Nanobody variants against bacterial ribosomal protein uL18

The target is the bacterial large ribosomal subunit protein uL18.

Target sequence: MVEVAKKTKRESWLGRKNRVRKKARGDQEKPRLAVYRSGKHIYAQIIDDIAGTTVTAASSREKEFLSSAGDSKGSDKDGAGKVGTLLGERAKAKGVERVVFDRNGFLYHGRVKALADAVREEGVKF

Starting nanobody, numbered sequentially along the chain: EVQLLESGGGEVQPGGSLRLSCAASGFTFSSYHMSWYRQAPGKQREWVSTIFTIGIALYAESVKGRFTISRDNAKNTLYLQMSSLRAEDTAVYYCAARRKGRIRGSAKSPSGYDYWGQGTLVTVKP

The two are predicted to dock like this:
Amino acid sequence: MVEVAKKTKRESWLGRKNRVRKKARGDQEKPRLAVYRSGKHIYAQIIDDIAGTTVTAASSREKEFLSSAGDSKGSDKDGAGKVGTLLGERAKAKGVERVVFDRNGFLYHGRVKALADAVREEGVKF
Amino acid sequence: EVQLLESGGGEVQPGGSLRLSCAASGFTFSSYHMSWYRQAPGKQREWVSTIFTIGIALYAESVKGRFTISRDNAKNTLYLQMSSLRAEDTAVYYCAARRKGRIRGSAKSPSGYDYWGQGTLVTVKP
């Protein structure tokens, strides 16, 4: 079979390529918005994968969130929205107008969706 | 007709406190991020603080820990509680409003604001 070795290697390449596509790839012009969540907290980063640097970040653990979140927590949609608003503002302050969204395997609903919607509401495109 | 009317300015001794208010009318207050800016004589207008529609607050480094921004959406009013005032805080303080979801501009960019007040003078005696 002509493609057995190439197909296996090609299937491995496609799998890695698909995982990279699922995790998204960011650059300086269109960095990657990566979201992570736990039971108690939510985190987001904007990453330039080419440079290997984090452009900016926000989380429910940081001082700016904790000091002004009121009753909202990283465990709820309101808190996730507040993290998203903070991230969106920081992204725009760094000149980021658009991102590639990486939900990191989480479903696009609940806190992940609330964070993403808030980033979009600040004008960041994805 | 949109109005932003600042009040609460005045003279104060170093180490003293003042509370500024900004009464807003003519627009949907809860849909706007609200900010304080200030301008000292002979200087450019500088960003002081922003409170987003969802209650997250940001502060200029020079005022962190001394100033607290807050908003009351039911009363359409923005506040700035200033404490531990210093001579360098002497300035005209301006209230500003920026509609959430604008694609361009950030909290620190004066050109991104839709409405500005006339200002209230704060003088911290030497």

All structures and effects on binding described here are computed predictions that only experiments could confirm.

Ser106→Glu, in the binder's CDR3, has a strongly negative predicted effect. Ser106 rests against target Ala93, and with glutamate there the nanobody cannot be placed with confidence. A longer, charged side chain may fit poorly against this small nonpolar helix residue. The starting design remains the baseline.

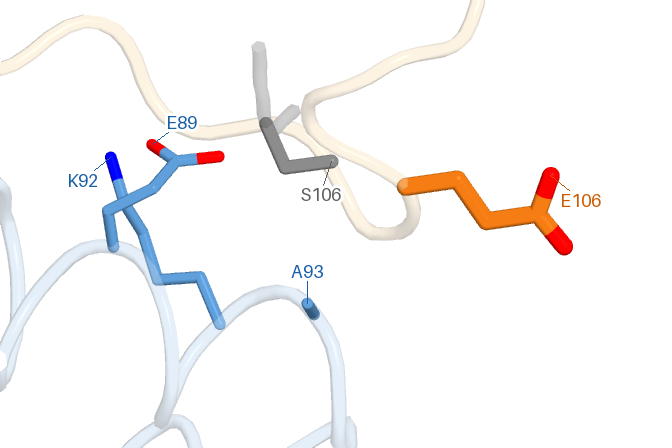
Ser106→Glu laid onto the earlier design's pose, with the old side chain in gray, the new one in orange and target Glu89, Lys92 and Ala93 in blue. Here and below, any dashes link polar atoms that lie close in one sampled model; the description keeps to bonds found in a majority of the models.

With Leu58→His in CDR2, the design is far inferior to the baseline by the score. The leucine lies against target Glu64 and Leu86, whereas the histidine variant has no reliable modelled position. A polar ring is probably a poor partner for Leu86, and the change is dropped.

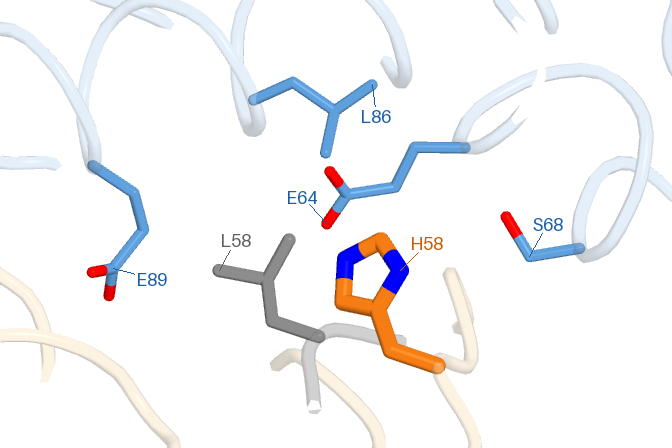
Leu58→His, shown with target Glu64, Ser68, Leu86 and Glu89.

At the same position, Leu58→Phe has a large negative predicted effect. Phenylalanine is nonpolar, yet it too leaves the binding geometry uncertain. Both replacements are flat, rigid rings, which suggests that the space by target Glu64 and Leu86 suits leucine's branched shape and that hydrophobicity alone is not enough. Leu58 stays.

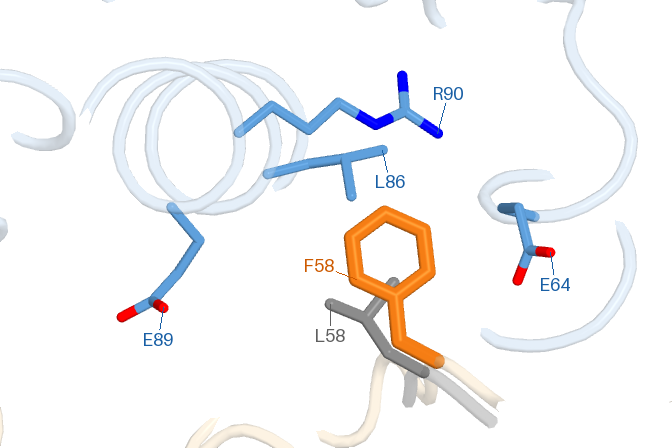
Leu58→Phe, shown with target Glu64, Leu86, Glu89 and Arg90.

For Arg98→Tyr in CDR3, the predicted effect is positive. Arginine forms a salt bridge with target Glu89 but also sits near the positive charge of target Lys92. Tyrosine hydrogen-bonds to Glu89 and packs against it, plausibly keeping a useful partner while removing the repulsion. Elsewhere, binder Ile56 gains contact with target Ala69, and the backbone of binder Ala107 loses its hydrogen bond to Glu89. This design becomes the baseline.

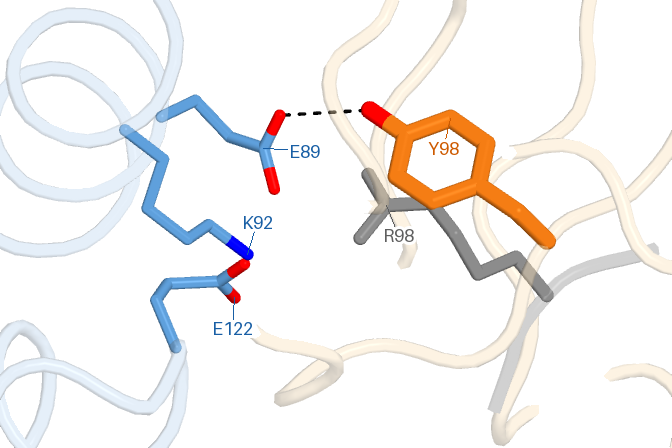
Arg98→Tyr, shown with target Glu89, Lys92 and Glu122.

Phe52→Ile in CDR2 gives a design that is far inferior by the score. The phenyl ring spans target Thr85, Leu86 and Glu89, while isoleucine reaches only Thr85 and Leu86. Binder Ile56 also shifts from target Ala69 and Lys82 toward Glu64, Ser68 and Leu86, and binder Ala57 loses its backbone hydrogen bond to Ser68. The ring seems both to cover the helix and to position its own loop, and it is retained.

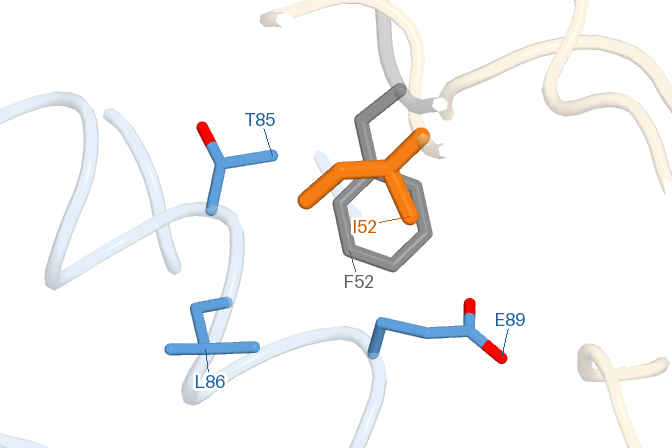
Phe52→Ile, shown with target Thr85, Leu86 and Glu89.

The predicted effect of Ile56→Asn, also in CDR2, is strongly negative. Isoleucine nestles against target Phe65, Ala69 and Lys82; with asparagine, no dependable arrangement of the complex emerges. A polar amide would likely give up water here without finding good hydrogen-bond partners in return. The baseline is unchanged.

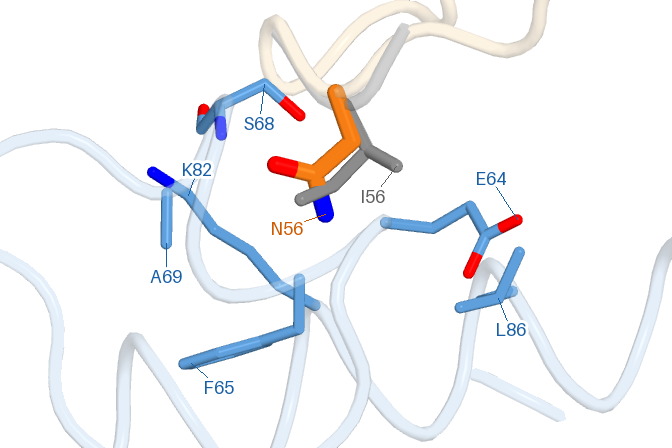
Ile56→Asn laid onto the earlier design's pose, with target Glu64, Phe65, Ser68, Ala69, Lys82 and Leu86.

Ile103→Gly in CDR3 is inferior by the score and is not kept. Isoleucine packs against target Glu97, whereas glycine only grazes target Lys92, and the neighbouring binder Arg102 loses its backbone hydrogen bond to that lysine. Removing the side chain probably costs packing and loosens this stretch of the loop.

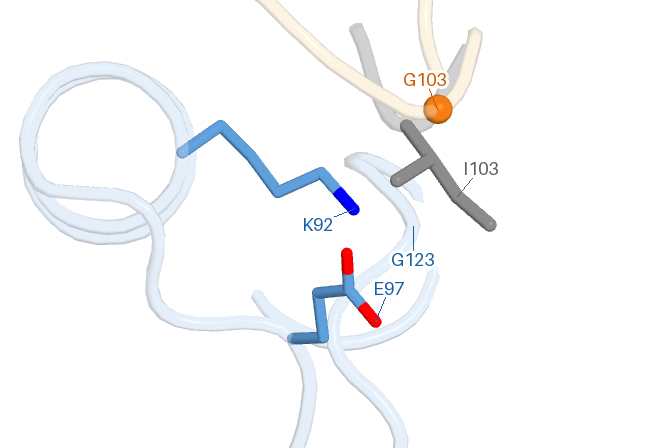
Ile103→Gly, shown with target Lys92, Glu97 and Gly123.

Nearby in CDR3, Gly101→Asn has a negative predicted effect. Glycine makes light contact with target Lys92, Glu121, Glu122 and Gly123. Asparagine brushes the same residues except Lys92 and adds no firm interaction. The loop may need glycine's small size or backbone freedom where it passes the target, so Gly101 remains.

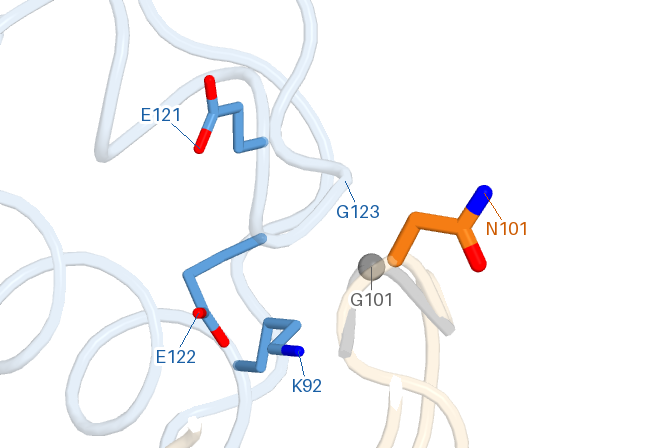
Gly101→Asn, shown with target Lys92, Glu121, Glu122 and Gly123.

The design carrying Ile103→Tyr is inferior to the baseline by the score. Tyrosine preserves the packing on target Glu97, adds packing on Lys92 and hydrogen-bonds to the backbone of target Gly95. These contacts do not explain the result, and they show that a longer set of interactions need not mean a better prediction. Ile103 is kept.

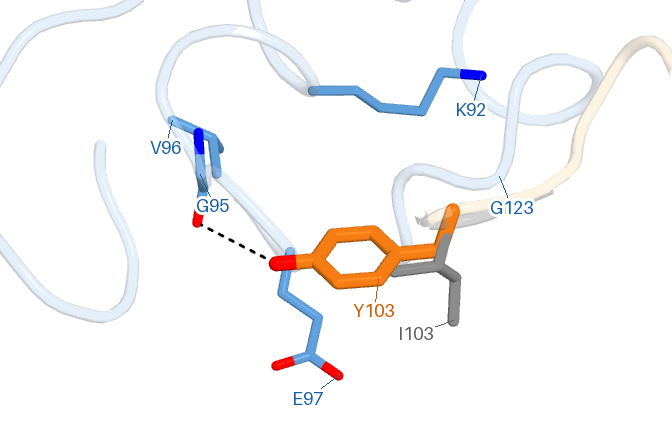
Ile103→Tyr, shown with target Lys92, Gly95, Val96, Glu97 and Gly123.

For Gly55→Asn in CDR2, the predicted effect is negative. Either residue only skims target Ser68, so the contacts offer no explanation. One possibility is that glycine accommodates the turn of the loop more easily. The change is set aside.

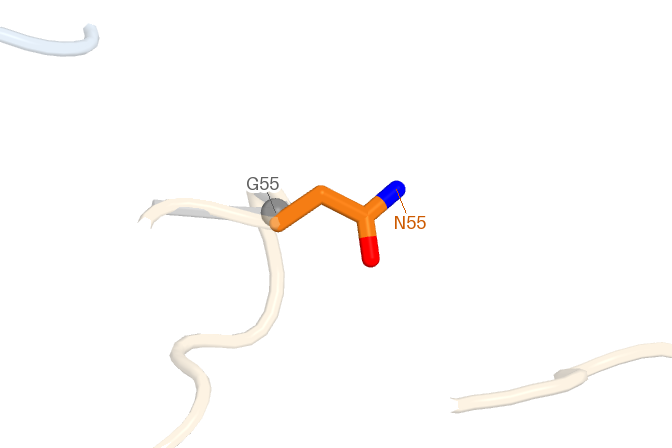
Gly55→Asn, with no target residue close enough to be drawn.

Ile56→Trp makes the design superior by the score. Where isoleucine meets target Phe65, Ala69 and Lys82, tryptophan lies across Ser68, Lys82, Thr85 and Leu86 and hydrogen-bonds to the Ser68 backbone. The indole's combination of a broad surface and an NH donor probably suits this site.

Other contacts move with it. Binder Lys64 gains a hydrogen bond to target Ser67, and the backbones of binder Gly105 and Ala107 bond to target Lys92 and Glu89, respectively. Binder Ile54 no longer packs on target Lys82 and Thr85, and binder Ala57 loses its backbone bond to Ser68. The baseline now carries Ile56→Trp/Arg98→Tyr.

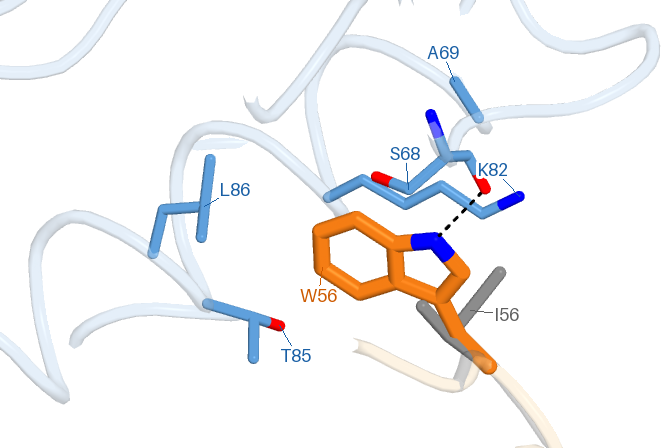
Ile56→Trp, with the old binder laid onto the new pose beside target Ser68, Ala69, Lys82, Thr85 and Leu86.

Arg102→Ser in CDR3 has a positive predicted effect. Arginine makes only glancing contact with target Lys92 and Glu122, while the serine backbone hydrogen-bonds to Lys92. Binder Ile103 gains packing on target Lys92 and Gly123, and binder Ser106 on target Glu89, although binder Arg104 loses its salt bridge with target Glu97. Removing a long, positive side chain near Lys92 may let the loop settle closer. The change joins the baseline.

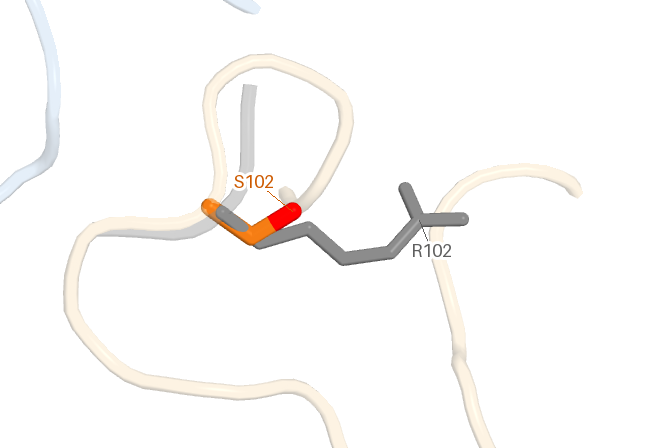
Arg102→Ser, with no target residue near enough to be drawn.

By the score, Trp56→Tyr is far inferior. Tryptophan's backbone bond to target Ser68 and its packing across Lys82, Thr85 and Leu86 give way to a complex that cannot be modelled with confidence. Tyrosine is also aromatic and can donate a hydrogen bond, so the indole's particular size and donor position seem to matter. Trp56 stays.

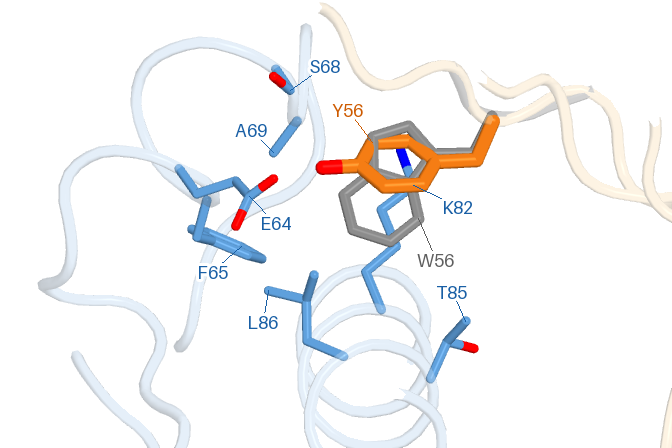
Trp56→Tyr laid onto the earlier design's pose, with target Glu64, Phe65, Ser68, Ala69, Lys82, Thr85 and Leu86.

Trp56→Ile, now with Ser102 present, has a negative predicted effect. Isoleucine returns to target Phe65, Ala69 and Lys82, and binder Ile54 and Ala57 recover their earlier contacts. However, the indole's hydrogen bond goes, as do those from binder Lys64 to target Ser67 and binder Gly105 to target Lys92. The salt bridge from binder Glu61 to target Lys63 is also lost. Tryptophan is thus favored with either residue at position 102, perhaps because it seats the whole nanobody better, and it is kept.

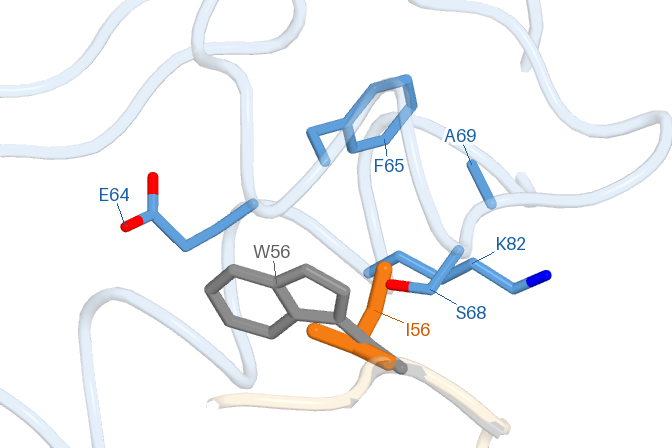
Trp56→Ile, with the old binder laid onto the new pose beside target Glu64, Phe65, Ser68, Ala69 and Lys82.

With Gly112→Ala in CDR3, the design is far inferior by the score. Neither residue has a lasting contact with the target, yet binder Gly105 loses its backbone hydrogen bond to target Lys92. The effect is presumably indirect, with the added methyl group disturbing the loop's shape, though the contacts hardly account for its size. The baseline keeps Gly112.

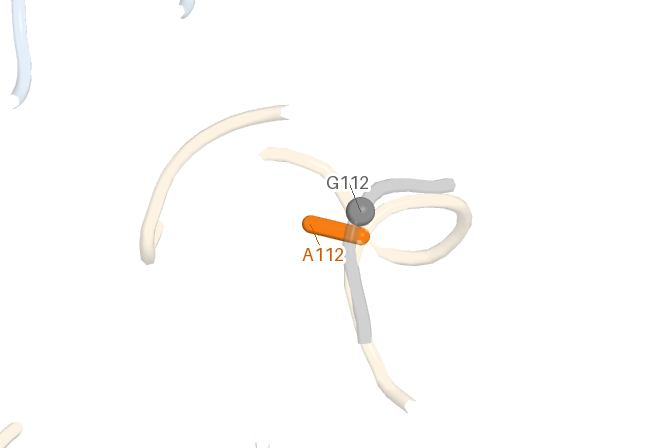
Gly112→Ala, with no target residue lying close enough to be drawn.

The best design overall is Ile56→Trp/Arg98→Tyr/Arg102→Ser. It is far superior to the start by the score, and its interface is predicted with confidence.

Final sequence: EVQLLESGGGEVQPGGSLRLSCAASGFTFSSYHMSWYRQAPGKQREWVSTIFTIGWALYAESVKGRFTISRDNAKNTLYLQMSSLRAEDTAVYYCAAYRKGSIRGSAKSPSGYDYWGQGTLVTVKP

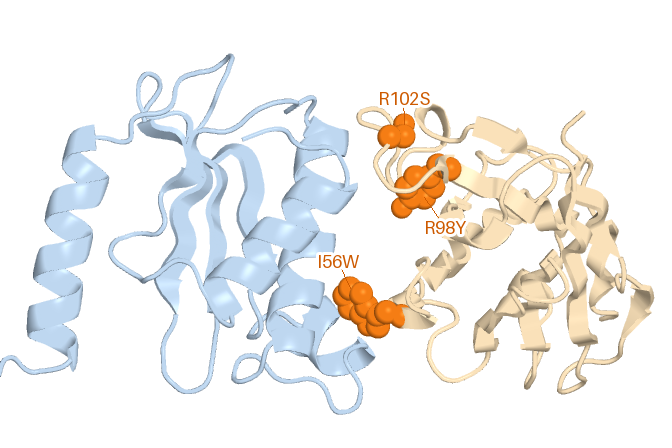
The whole final complex, with the target in pale blue, the binder in pale orange and the side chains that differ from the start as orange spheres.

On this target, the predictions favor a CDR2 that covers the helical surface with well-fitted nonpolar side chains. Binder Phe52 lies on target Thr85 and Glu89, and binder Leu58 on target Glu64. Binder Trp56 spans target Lys82, Thr85 and Leu86 while bonding to the Ser68 backbone. In CDR3, they favor neutral residues over arginine near target Lys92, namely Tyr98 and Ser102, with Ile103 providing packing. Much of this loop's contact comes through its backbone, which bonds to target Glu89, Lys92 and Glu121.

Polar pairs complete the modelled interface, although these positions are not varied. Binder Glu61, Lys100 and Lys108 form salt bridges with target Lys63, Glu121 and Glu64, respectively, and binder His33 and Lys64 hydrogen-bond to target Glu122 and Ser67. Within the binder, the predictions argue against isoleucine at 52, asparagine or tyrosine at 56, rings at 58, glycine or tyrosine at 103 and glutamate at 106. They also favor keeping Gly55, Gly101 and Gly112, which may shape the loops even where they have little contact with the target.